# Mutating a minibinder against a Pseudomonadota ATPase

Our target was an ATPase from Pseudomonadota, with this sequence: MGATHDDRQILIETAIAAPVETVWRALREREQLRNWFGWDAETLADEIDFIFFEHAQADEAAHLLQFGEWEGVSDAIALSDDGAETTVIVARRGPDVDWSGAYQDVPEGWVTFIQQLRLLLDRHPGAERRTLYLSGAAKAGGAQPREALGLVQLAAKPDGAEYSIGLPTGETISGLVWHRTHFQLGLNVTEWGDGLLVVSDMGVADTRPNGGGSALLTTFGLDDAAFDELAARWRAWWDTNYTPFG

The minibinder started as: MEFYSFLSALFKSYKLSRKKKKDDVDDDDEIENELFEAADEARENGDEEKFFELAKKLFNYLNKKKK

In silico complex, binder last:
Amino acid sequence: MGATHDDRQILIETAIAAPVETVWRALREREQLRNWFGWDAETLADEIDFIFFEHAQADEAAHLLQFGEWEGVSDAIALSDDGAETTVIVARRGPDVDWSGAYQDVPEGWVTFIQQLRLLLDRHPGAERRTLYLSGAAKAGGAQPREALGLVQLAAKPDGAEYSIGLPTGETISGLVWHRTHFQLGLNVTEWGDGLLVVSDMGVADTRPNGGGSALLTTFGLDDAAFDELAARWRAWWDTNYTPFG
Amino acid sequence: MEFYSFLSALFKSYKLSRKKKKDDVDDDDEIENELFEAADEARENGDEEKFFELAKKLFNYLNKKKK
């Protein structure tokens, strides 16, 4: 019982304002998964099939989704029924060597994706998203994305606090601070159809000798012209500040 | 080479683990080696669809080896 979980690492634990069966369907239906897991890409449906179906085991009674084990590491999503709310836990088992202090793609990705799920179910049940994902290495003398976007001034605001801020992309955004980790900041964005901006600082690595990071934009209900204009502004700003990973 | 996905993150972790084992004895699985190198080449070339197909084959093969 307790001893088999001594090496378990909790990657995220959060409450979603939906009944447990509603959250469970969002983990098990391809149509829902496309609206919170990862971001829009030609390979997204393929990736969902591989990870959530081909190499996952679902325990419907326990509301436990166990993902495949790769190199001794396995992740699972467990749901706890708290009445009108559901607690979602993503846990990792396996070797926990030396990456706990640095940015790690999969742990931070689960945080981002589960926070996208929370936004979907809290604010947009049944809706379809449109997303933009930008990533890259900082240029020499450049800043990581949270600083480059001027978001460091939001560091003192707690989760759930209102914010309003002008961005160097040329827009003003507002909403609630959605979530944060040591590496990422999530902002609900009312101007994007009550969407989400997640900005991640990834630090220095071989592929990004001056640091780097990502910005993931999630929108709802924008028409094509509005979305295309948003994407163009962000791509233009991003490409001025970041280059592809080396 | 510019795409990030859950599968590519898993592949990056596998590549690092493989490099650590390079000096260990008896990791001469030709099928695993060929799949890894093909997937890594597709990744370096930015061929996302080819990378996904080869990475899936590699991970399916690795899973079969565990029985």

Every structure and outcome here was predicted by computation, and no affinity was measured.

## 1. L10->F

We began in the binder's first helix, where L10 touched target W70 and V106. L10->F was predicted to be severely damaging. The phenylalanine kept only W70, and the binder moved, pulling its F6 off target F37. The rigid ring was probably too bulky for this spot.

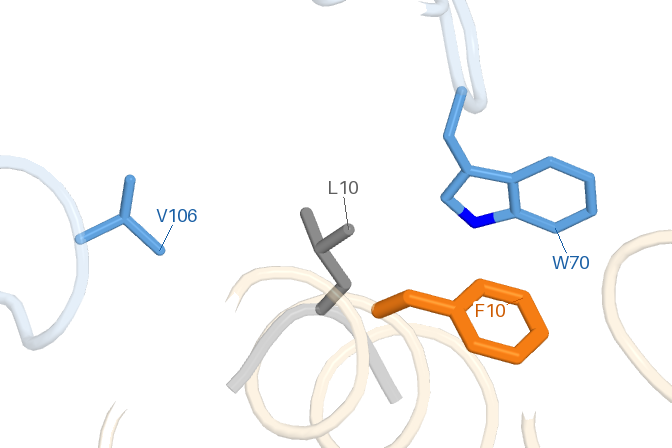
L10->F beside target W70 and V106, with the old side chain gray, the new one orange and target residues blue. Throughout, dashed lines are the polar contacts of just the one model drawn; the description keeps to bonds found in a majority of the models.

## 2. N60->T

In the third helix, N60 rested against target F50 and hydrogen-bonded to H55. N60->T was predicted to be tolerated, with little change. Threonine gave up F50 but kept the bond to H55, so another small polar residue apparently served.

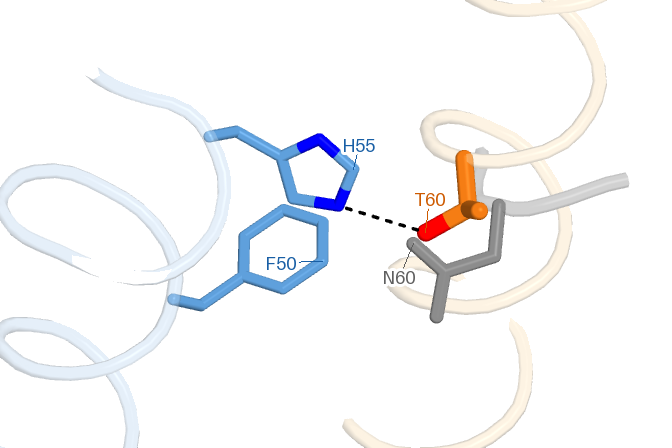
N60->T with target F50 and H55.

## 3. F59->S

Next door, binder F59 lay against two target aromatics, F50 and W70. F59->S brought a large predicted loss. Serine reached only F50, and the binder settled differently. Its small hydroxyl side chain presumably could not replace a broad hydrophobic surface.

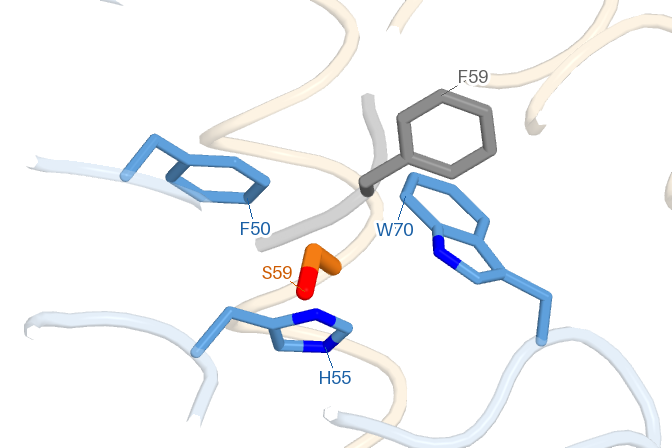
F59->S near target F50, H55 and W70.

## 4. L7->R

Binder L7 touched target F50, while its backbone hydrogen-bonded to E47. The L7->R mutant was far inferior by the score. It could not be placed reliably on the target, so any explanation is tentative: despite the acids nearby, this position may need hydrophobic packing.

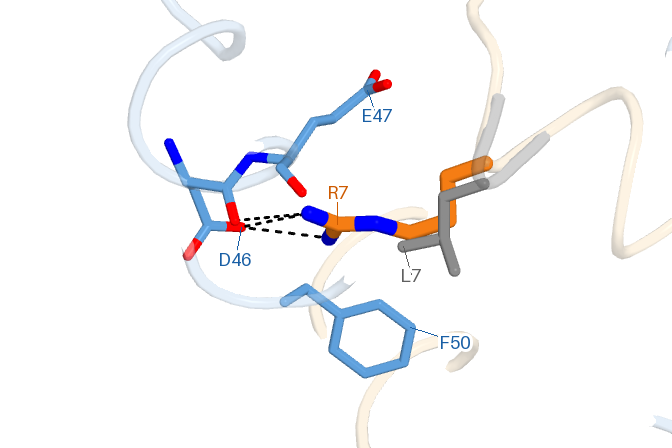
L7->R alongside target D46, E47 and F50.

## 5. S13->E

S13, in the first helix, had no consistent contact with the target. S13->E was predicted to be advantageous, and we carried it forward in the best design so far. The glutamate formed a salt bridge with target R92 and leaned on V106. Its length and charge likely put an idle position to work.

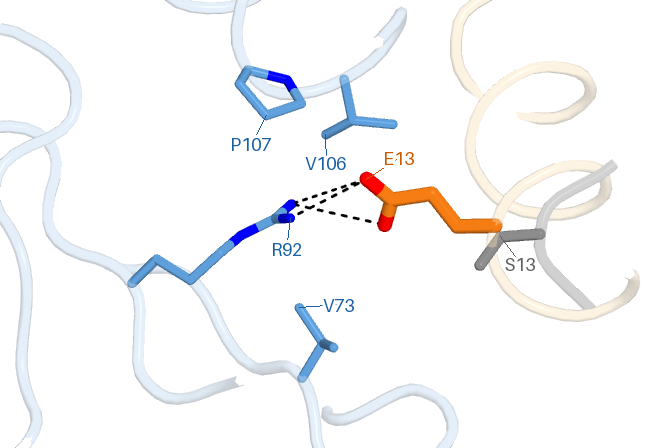
S13->E among target V73, R92, V106 and P107.

## 6. F6->W/S17->K

Binder F6 sat among target F37, I51, V106, W110 and F113, with a backbone hydrogen bond to E47, while binder S17 only grazed target E71. F6->W/S17->K came out about level by the score and was not kept. Tryptophan preserved those contacts and added target G109, and lysine met target E71 and V73. The hydrophobic cluster seemed to accept a larger ring, though the mutations could have offset each other.

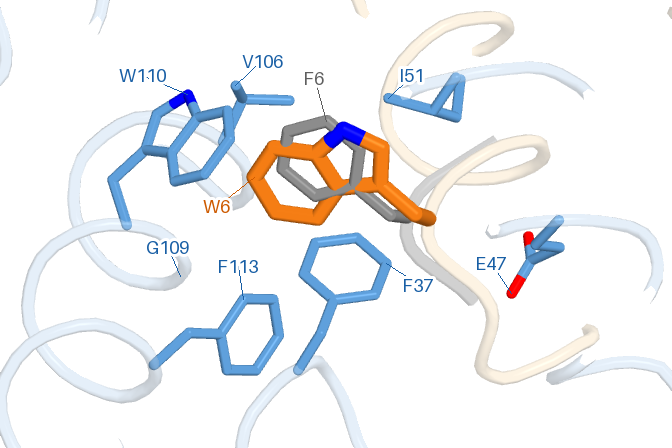
F6->W amid target F37, I51, V106, G109, W110 and F113.

## 7. E2->Y/L10->V

In the binder's N-terminal loop, E2 touched target F245, and binder L10 still met target W70 and V106. For E2->Y/L10->V we saw a predicted loss. Tyrosine retained F245 and gained a backbone hydrogen bond to target S135, while valine kept only W70. The shorter valine may have packed less well, but neither mutation was tested alone.

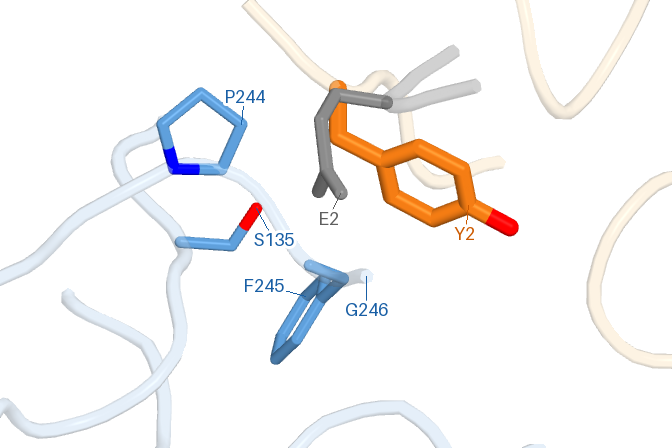
E2->Y near target S135, P244 and F245.

## 8. E2->Q

What about removing just the charge from binder E2, beside target F245? E2->Q was tolerated in the prediction, with no clear gain. Glutamine made the same contact, suggesting that the charge mattered little.

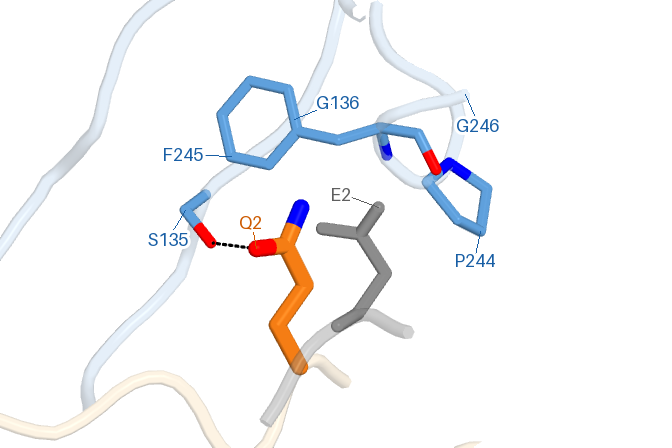
E2->Q near target S135, P244 and F245.

## 9. L7->A/A9->Y

Binder L7 lay against target F50, and binder A9 just brushed target D105 and V106. L7->A/A9->Y was predicted to be highly damaging. Alanine kept the backbone bond to target E47 but lost F50, tyrosine pressed on D105, and binder Y4 left target W39 and Y133. Lost packing at position 7 would fit the arginine result, though crowding by the new tyrosine could also have contributed.

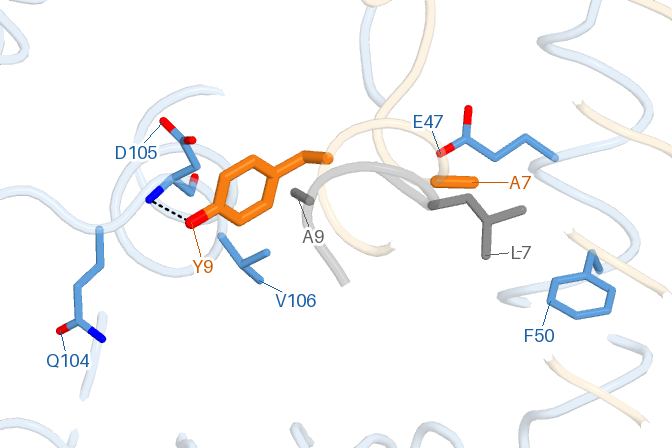
L7->A/A9->Y with target E47, F50, D105 and V106.

## 10. L10->M

We returned to binder L10, against target W70 and V106. L10->M was neither superior nor inferior by the score, so leucine stayed. Methionine held W70 and traded V106 for target I51. Its flexible chain perhaps adapted where phenylalanine could not.

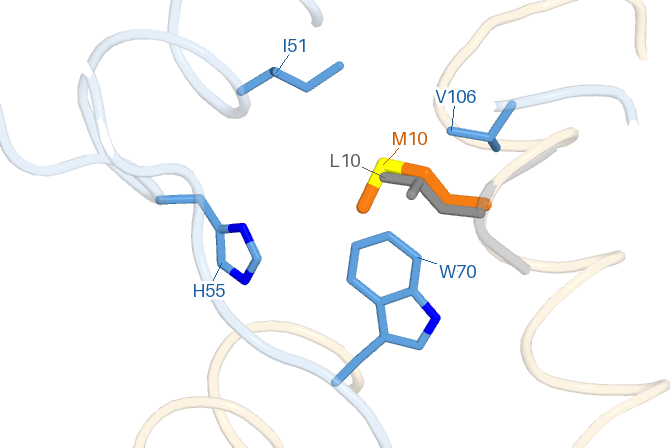
L10->M among target I51, H55, W70 and V106.

## 11. F6->K

Recall that binder F6 nestled in the target's hydrophobic cluster around F37 and F113. F6->K produced a steep predicted loss. No trustworthy bound arrangement emerged, plausibly because burying a charge among those side chains is costly.

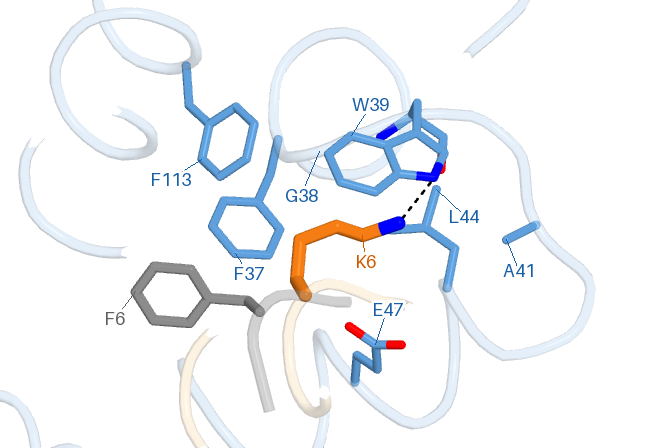
F6->K near target F37, W39, E47 and F113.

## 12. S5->P/F6->M

At the start of the first helix, S5 made only glancing contact with target E47, and binder F6 occupied that same cluster. S5->P/F6->M gave a large predicted gain and, with E13 retained, became the best design so far.

Proline rested on target W39. Methionine kept target F37, F113 and the backbone bond to E47, exchanging I51, V106 and W110 for G38 and W39. The binder repositioned: its F3 backbone bonded to target T43, and its Y4 moved onto target T43 and E47. Proline often suits a helix's first turn, and methionine may have eased the new fit, but we could credit only the pair.

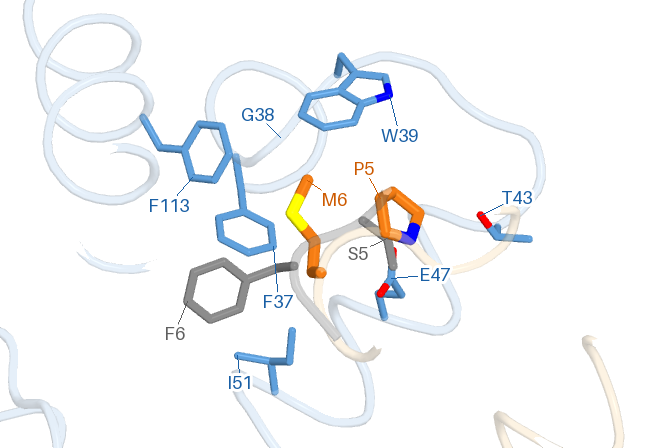
S5->P/F6->M with target F37, G38, W39, T43, E47 and F113.

## 13. A9->L/L10->M

In this arrangement, binder A9 skimmed target D105 and V106, and binder L10 touched only target W70. A9->L/L10->M was inferior by the score. The new leucine met D105 and V106, and the new methionine reached target I51, W70 and V106, but binder M6 slipped off target G38 and W39. Bulk at position 9 may have disturbed the fit, although M10 had been tolerated only in the earlier arrangement.

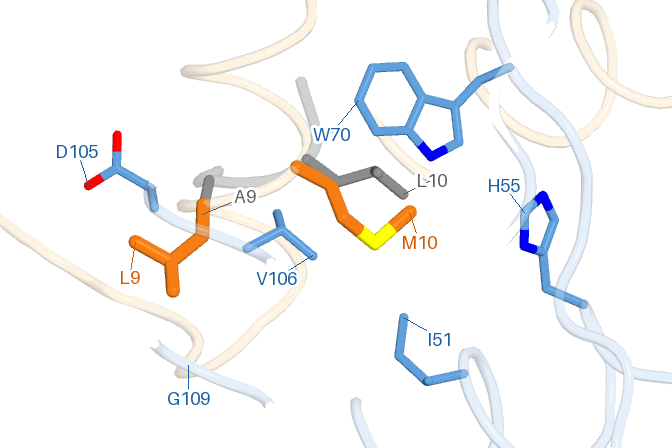
A9->L/L10->M near target I51, W70, D105 and V106.

## 14. Y4->W

Binder Y4, just before the first helix, now lay on target T43 and E47. Y4->W was predicted to be very damaging. Tryptophan added target D46, but the binder shifted, breaking its F3 backbone bond to T43 and drawing its M6 off target G38 and W39. The larger ring probably forced that rearrangement.

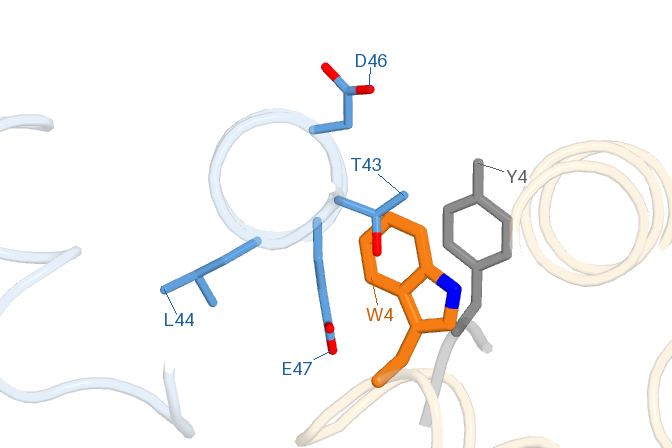
Y4->W beside target T43, D46 and E47.

## 15. Y4->P

We then replaced the same tyrosine, against target T43 and E47, with proline. Y4->P also registered a predicted loss, though a smaller one. Proline hardly reached the target, and the binder moved, again losing those F3 and M6 contacts. Tyrosine seemingly supported an arrangement that neither replacement preserved.

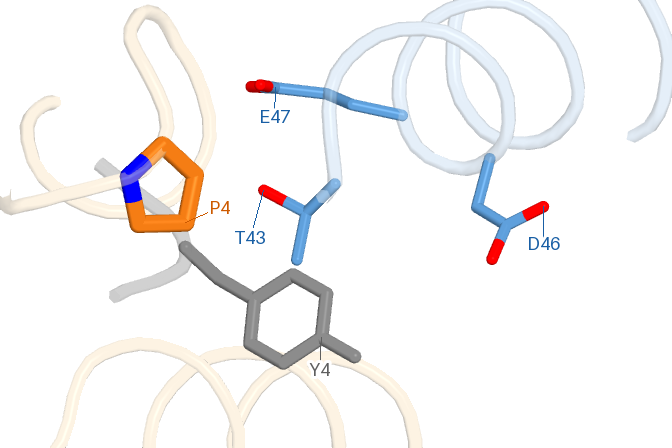
Y4->P beside target T43, D46 and E47.

## What the predictions favored

The best design overall carried S5->P/F6->M/S13->E and was far superior to the start by the score, with a confidently predicted interface: MEFYPMLSALFKEYKLSRKKKKDDVDDDDEIENELFEAADEARENGDEEKFFELAKKLFNYLNKKKK

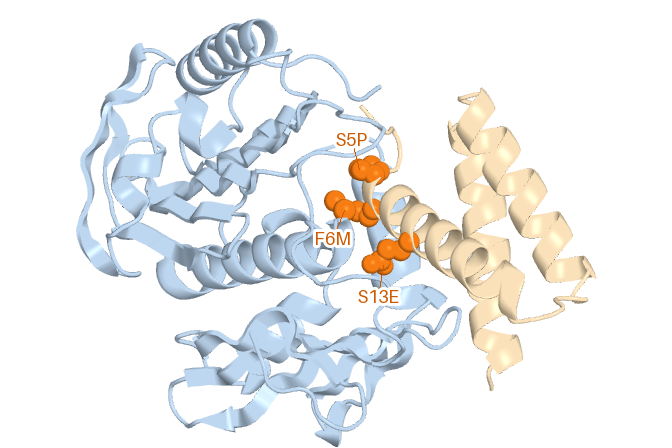
The final complex, with the target pale blue, the binder pale orange and side chains differing from the start as orange spheres.

So what did this target want? The predictions favored a hydrophobic core: binder L7 on target F50, a leucine-sized residue at binder position 10 on target W70, and binder F59 spanning both rings. They favored binder P5 and M6 together against target W39, F37 and F113, preceded by binder Y4 on target T43 and E47. An acid at binder position 13 suited target R92, while binder positions 2 and 60 accepted similar polar residues.

On the binder, the predictions argued against positive charge at 6 or 7, phenylalanine at 10, serine at 59, and tryptophan or proline at 4. Less certainly, since these came in pairs, they disfavored shrinking 7 or 10 and enlarging 9.